Q: The target is an NHR domain-containing protein: MPEWDDRLRFHVRCGTLVKLSSNSRSAKRLRAFDEFNNGVVMTNRNLFDDELFEIRIDKLVDKWSGSVEVGVTIHDPGAIPIPSTMTNLRTGTSMMSGRGILANGKGIRREYGNFNLDDLKVGDRIGLIRKRNGDLHYYINGLDQGVAVSNLPPKVWGVVDMYGRTVKVTIVDRDVNEERNLLTRLSNSITLSNENQRKFI

The starting minibinder is: DKELIAQSKVYATVKKFFLVGDVDEVVDLIREAVKDYLSEENTEKLAEEAKKVIEEHPDDFDKIFNFIKDLIKKYGSQ

Backbone model:
Amino acid sequence: MPEWDDRLRFHVRCGTLVKLSSNSRSAKRLRAFDEFNNGVVMTNRNLFDDELFEIRIDKLVDKWSGSVEVGVTIHDPGAIPIPSTMTNLRTGTSMMSGRGILANGKGIRREYGNFNLDDLKVGDRIGLIRKRNGDLHYYINGLDQGVAVSNLPPKVWGVVDMYGRTVKVTIVDRDVNEERNLLTRLSNSITLSNENQRKFI
Amino acid sequence: DKELIAQSKVYATVKKFFLVGDVDEVVDLIREAVKDYLSEENTEKLAEEAKKVIEEHPDDFDKIFNFIKDLIKKYGSQ
């Protein structure tokens, strides 16, 4: 873990069942067949403006209900007790949960974007950006879901609450070639939808 | 194993209460979460007590969940 490397990692202070690996870029919830909570992780530092914080789902356990929440908080993981659930963190916190958005543990949007986080599968990615203008955007497999929350404070940490089915996640870097390939596939999808070719299911 | 599965379903359902804020919808989901583990009579007893704790402590996830978890254990041992 080089201190000069500004890439995001998970903070060492995390949920009681979390084990970090891969230079703190992967997080696993232990006792995956006996436990379904206490899997909160936060980034090792606050996010930069326009910086993508994105995780890939590496492992699911179908025994449990629910899956994952992802969001941001003003609370430094080095300065607070790590909660069992982000739902109880009632200040400075915004989380995407299912299809909706919680702010400070209270639903502010029942429907947001085009995806339900509980339906995602191994290999799917959940990303977020705090834009310089204070807007929070989510990206599901690279697809922008629009503004979730506006007027975010300038200093926030990324948060993942692995609960229920989600038992392992890894922070992934933006791949320039993958971004170009995604834009090409979306462009081709618009063209091919008129030709009944490409499947996005 | 059925007890833990019921607890997991309730945990996810209580998170949904904080998202949607509809007590009656959530209590219906709690009935569904425990019906495969508890008797019909005990499912209804649990649902009534769950509604009360949600209404009395609507901002306290841990209080709500831990109370209902204890009810699952109590009624599952009968």

All structures and outcomes here are a model's predictions, unverified by measurement.

Following Lys16→Tyr/Val34→Thr, how does the binder compare with the starting design?

A: It is predicted to bind better, and becomes the parent. In helix 1, Lys16 has no steady partner, whereas Tyr16 hydrogen-bonds to target Arg110. Position 34, in helix 2, makes no lasting contact either way. The new bond is a plausible cause, though neither change is tested alone.

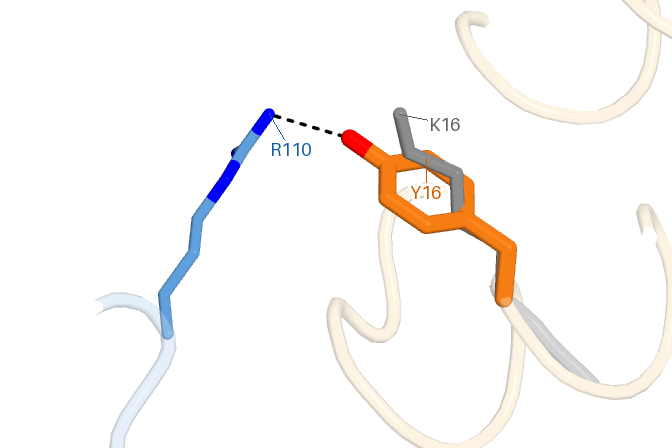
Lys16→Tyr beside target Arg110, with the old side chain gray, the new one orange and target residues blue. Only one of the repeated predictions is pictured each time, with dashes for its possible hydrogen bonds; some don't hold up in repeat predictions, and the text doesn't count them.

Q: After Ser8→Asn/Ala12→Leu, does it bind more or less avidly?

A: Far less avidly, the model suggests, so the parent stays. Both larger helix 1 residues add contacts, including to target Tyr163, but binder Lys15 loses its hold on target Thr87, Asp161 and Tyr163. Extra bulk here may displace that lysine.

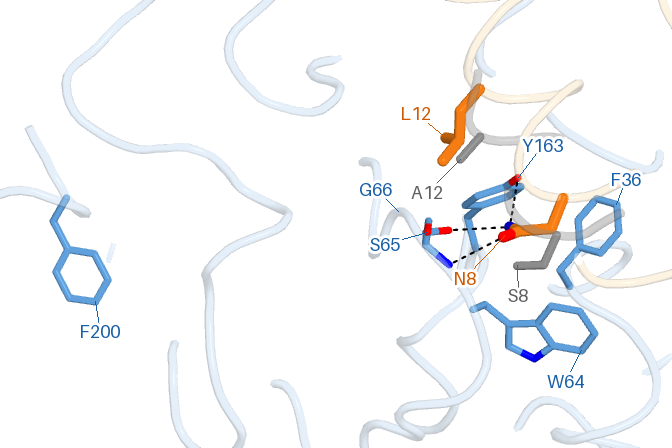
Ser8→Asn/Ala12→Leu near target Phe36, Trp64, Ser65 and Tyr163.

Q: Does the Tyr11→Phe/Ala12→Ser mutant lose or gain affinity?

A: It gains predicted affinity and is the new parent. Phe11 keeps the ring's packing against target Phe36, Asn37 and Tyr163, and adds Thr85. Ser12 stays small while offering target Ser65 a hydrogen bond. Either change could be responsible.

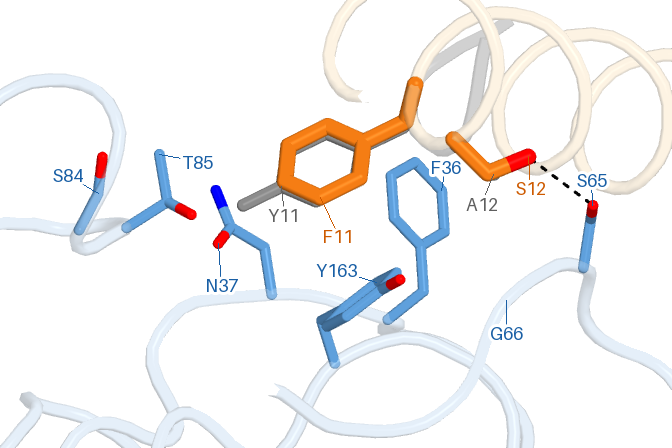
Tyr11→Phe/Ala12→Ser near target Phe36, Ser65, Thr85 and Tyr163.

Q: Should I expect Leu4→Lys/Phe18→Val to alter binding?

A: Yes, binding is predicted to worsen, and both are dropped. Lys4 still meets target Trp64 and adds bonds to Asp34 and Glu35, while Val18 trades target Thr87 for Leu102 and Lys106. Binder Lys15 loses its salt bridge to target Asp161, but these mixed shifts offer no clear explanation.

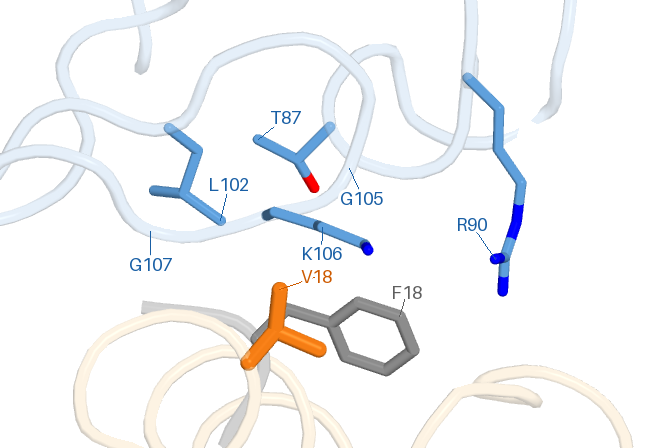
Phe18→Val near target Thr87, Leu102, Lys106 and Gly107.

Q: With Gly21→Asn/Asp60→Asn, does the binder become more or less sticky?

A: Stickier, by prediction, so this mutant becomes the parent. Neither loop position steadily touches the target, before or after. Elsewhere, binder Ser12 gains hydrogen bonds to target Tyr163, and binder Lys15 settles against target Thr85 while losing Asp161. The benefit may be indirect.

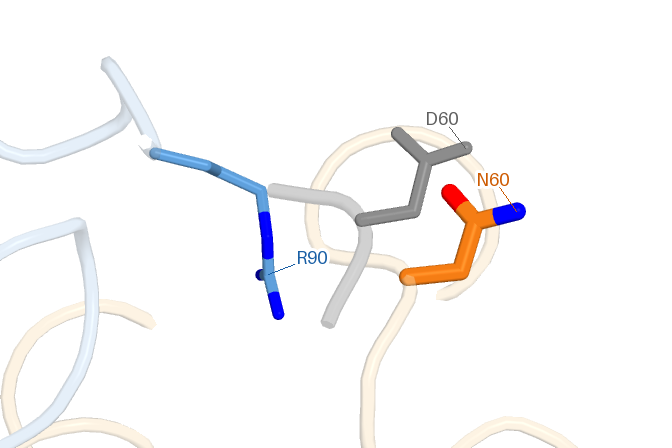
Asp60→Asn near target Arg90.

Q: Is it a better or worse binder after Phe18→Met/Leu19→Met?

A: Modelled binding is about the same, and the parent is kept. Met18 leaves target Lys106 but retains the backbone hydrogen bond to Gly107. Met19 covers target Gly100, Leu102 and Arg110 as leucine does, and adds Ile101. Flexible hydrophobic chains seem adequate substitutes here.

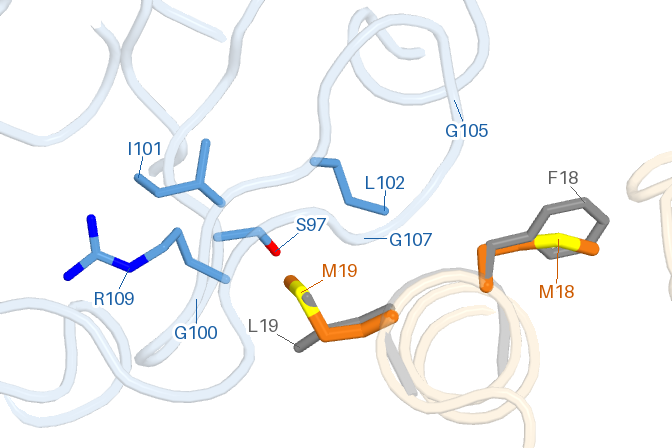
Phe18→Met/Leu19→Met near target Gly100, Ile101, Leu102 and Gly107.

Q: How does Phe11→Trp/Phe18→Leu compare with the parent?

A: It is predicted to bind far worse. Trp11 has the same partners as phenylalanine, while Leu18 moves from target Lys106 to Asn88 and Leu102. The larger ring may fit poorly, or leucine may, but the contacts don't account for so large a loss.

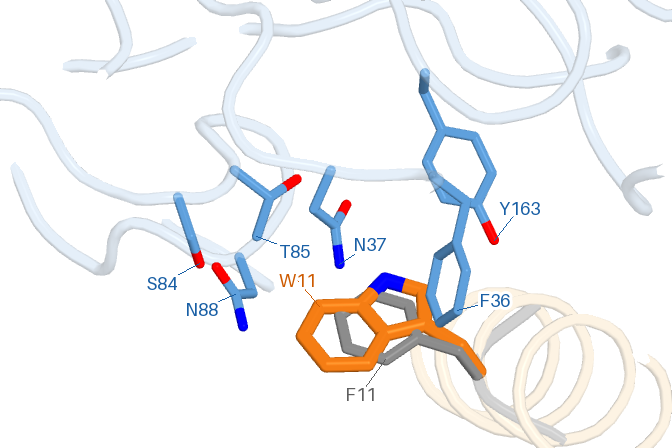
Phe11→Trp near target Phe36, Asn37, Thr85 and Tyr163.

Q: After Ser8→Ala/Val20→Ile, is binding more or less avid?

A: Much less avid, in the model. Ala8 still rests on target Phe36 and Trp64, but has no hydroxyl to bond with the Ser65 backbone, and binder Lys9 also loses that serine. Ile20 meets target Arg110 as valine does, making the missing hydrogen bond the likelier cause.

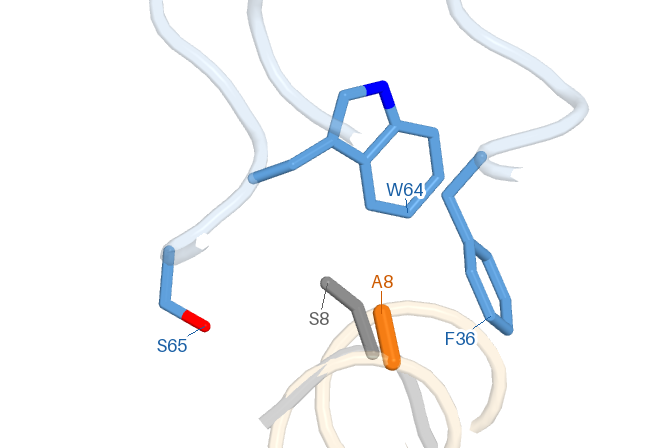
Ser8→Ala near target Phe36, Trp64 and Ser65.

Q: Does Lys9→Glu/Leu19→Pro gain or lose affinity?

A: It loses a great deal of predicted affinity. The binder sits differently, with position 9 off target Ser65 and position 19 off target Gly100, Leu102 and Arg110. Proline may distort helix 1, and the charge reversal could contribute.

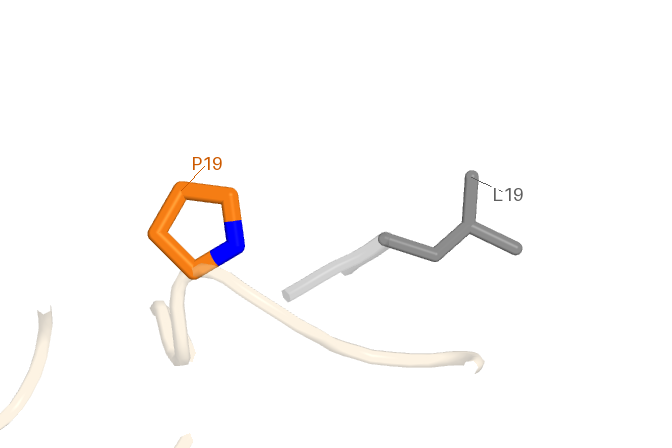
Leu19→Pro, with the old binder laid onto the new pose.

Q: Should I expect any difference from Phe11→Tyr/Phe61→Val?

A: Yes, computed binding worsens. Tyr11 adds a hydrogen bond to target Asn37. In helix 4, Val61 keeps target Asn88, adding a backbone bond to it and contact with Thr87. However, binder Ile5 and Lys15 lose packing against target Lys63 and Thr85 respectively, which may outweigh those gains.

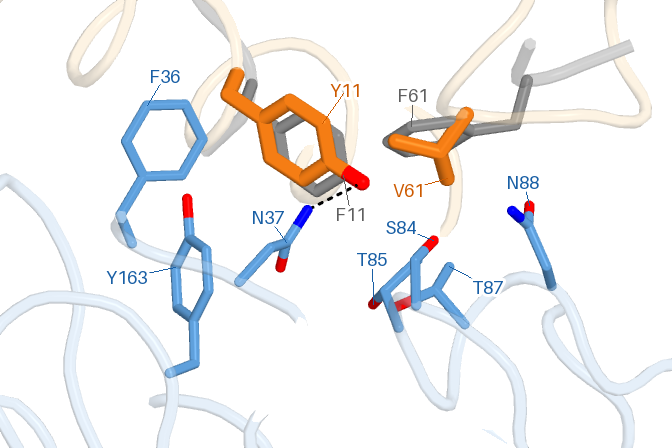
Phe11→Tyr/Phe61→Val near target Asn37, Thr85, Thr87 and Asn88.

Q: Does Phe11→Tyr/Phe18→Leu make the binder more or less sticky?

A: Less sticky, the model says. Tyr11 loses target Thr85, and Leu18 loses target Lys106 while keeping the backbone bond to Gly107. Reduced packing at either site could be the cost.

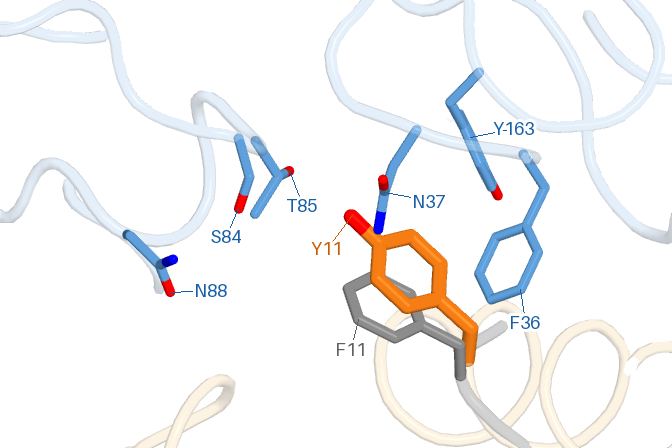
Phe11→Tyr near target Phe36, Asn37, Thr85 and Tyr163.

Q: Is Phe11→Asp/Val53→Tyr better or worse than the parent?

A: Worse, as modelled. Asp11 hydrogen-bonds to target Asn37 and Tyr163 but gives up packing on Asn37 and Thr85. Position 53, in helix 3, has no steady partner either way. A small charged group probably suits this partly aromatic patch less than a ring does.

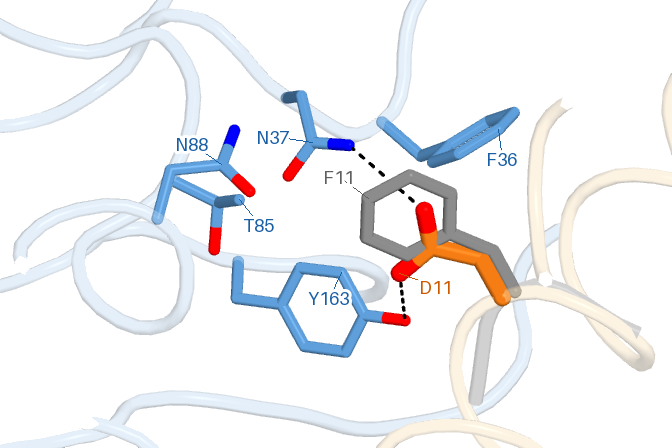
Phe11→Asp near target Phe36, Asn37 and Tyr163.

Q: Following Gln7→Phe/Phe11→Tyr, how does binding compare?

A: It is predicted to be comparable, so the parent stays. Position 7 only grazes target Phe36 with either side chain. Tyr11 keeps all of phenylalanine's packing and adds hydrogen bonds to target Asn37 and Asn88. Tyrosine thus looks tolerable, which casts suspicion on Val61 and Leu18 in the earlier pairs.

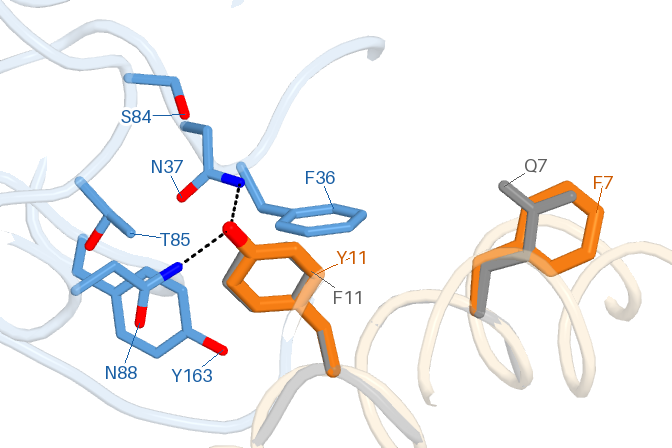
Gln7→Phe/Phe11→Tyr near target Phe36, Asn37 and Asn88.

Q: After Leu4→Phe/Ile5→Val, does it bind more or less avidly?

A: Far less avidly, by prediction. Phe4 keeps target Trp64 and adds Asp34, but the shorter Val5 leaves target Lys63 and only brushes Trp64. Binder Ser12 also loses its bonds to target Tyr163, suggesting a disturbance further along helix 1.

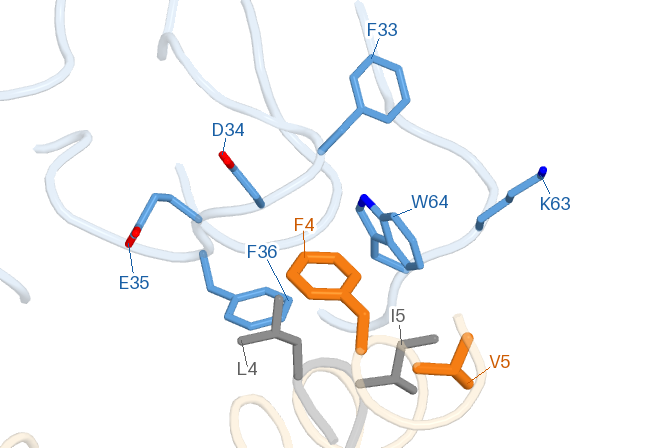
Leu4→Phe/Ile5→Val near target Asp34, Lys63 and Trp64.

Q: Does Ile5→Tyr/Asp59→Trp lose or gain affinity?

A: Predicted affinity falls sharply. Tyr5 shifts from target Lys63 to Trp64. In the binder's loop, Trp59 keeps the backbone bond to target Arg90, but being uncharged, replaces the Lys106 salt bridge with simple packing. Either loss could matter.

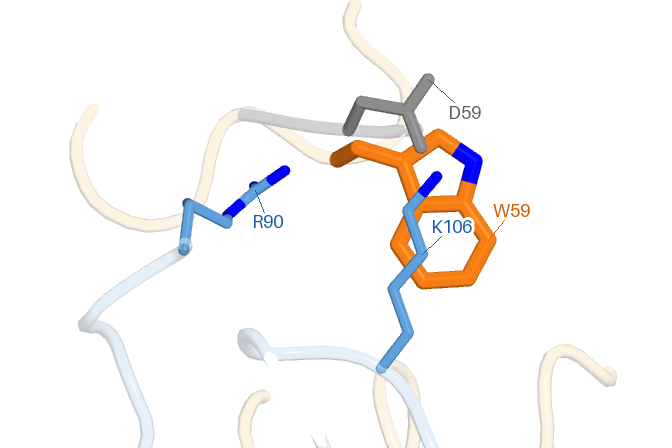
Asp59→Trp near target Arg90 and Lys106.

Q: Should I expect Ser8→Leu/Leu19→Ile to affect binding?

A: Yes, it is predicted to worsen greatly. The binder adopts another pose, where position 8 loses target Phe36, Trp64 and Ser65, and position 19 loses target Gly100, Leu102 and Arg110. Leu8 adds bulk and lacks serine's hydroxyl, a plausible cause, though isoleucine's branching may also fit badly.

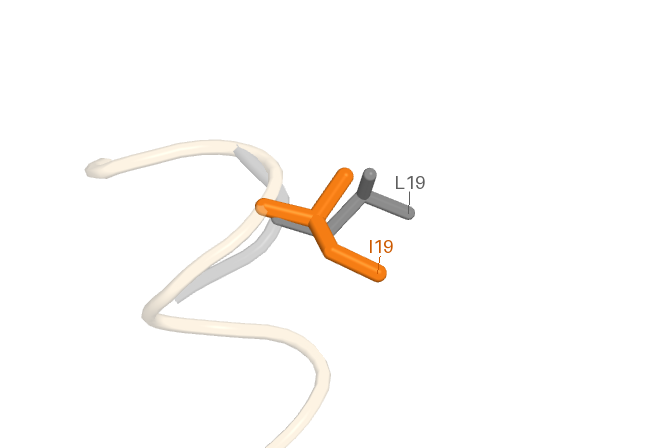
Leu19→Ile, with the old binder superimposed on the new pose.

Q: With Lys15→Glu/Leu19→Phe, is the binder more or less sticky?

A: Far less sticky, in the model. The binder is repositioned, and neither new residue holds a steady contact. Lys15's salt bridge to target Glu69 and hydrogen bonds to Thr85 and Thr87 vanish, as does Leu19's packing. Glutamate probably repels Glu69, and Phe19 may be too bulky.

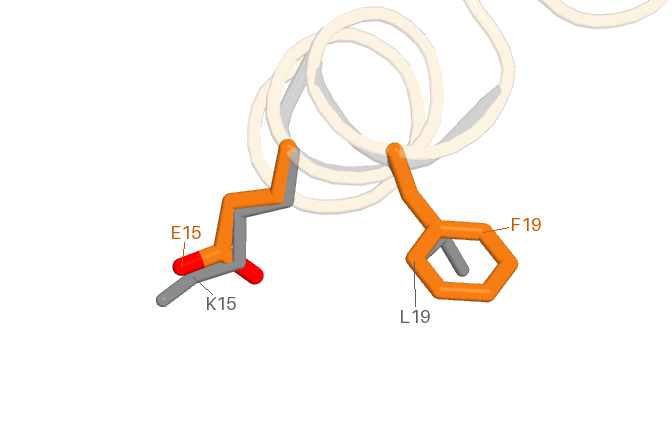
Lys15→Glu/Leu19→Phe, with the old binder laid onto the new pose.

Q: Which design is best overall?

A: The one carrying Lys16→Tyr/Val34→Thr, Tyr11→Phe/Ala12→Ser and Gly21→Asn/Asp60→Asn. It is predicted to bind far better than the start, with a confidently modelled interface.

Its sequence is: DKELIAQSKVFSTVKYFFLVNDVDEVVDLIREATKDYLSEENTEKLAEEAKKVIEEHPDNFDKIFNFIKDLIKKYGSQ

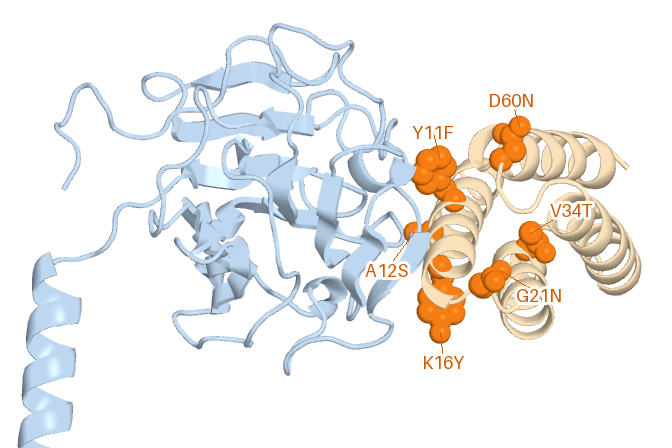
The final complex, target pale blue and binder pale orange, with side chains that differ from the start as orange spheres.

Q: What does this target want from a binder?

A: The changes come in pairs, so single-position preferences are inferences. The predictions favor an interface carried by helix 1: Leu4 and Ile5 against target Trp64 and Lys63, small hydrogen-bonding serines at 8 and 12 by target Ser65, and a phenylalanine-sized ring at 11 against target Phe36 and Tyr163.

Further along, they favor a positive Lys15 facing target Glu69, Tyr16 bonding to target Arg110, phenylalanine or methionine at 18, and leucine or methionine at 19. Outside that helix, acidic Glu25 and Asp59 pair with target Arg110 and Lys106, and Phe61 rests on target Asn88.

They disfavor mutants that replace Ser8 or Ile5, put bulk at 12, tryptophan or aspartate at 11, or valine or leucine at 18, reverse the charge at 9 or 15, or bring proline into helix 1. Extra contacts alone are no guarantee of better predicted binding.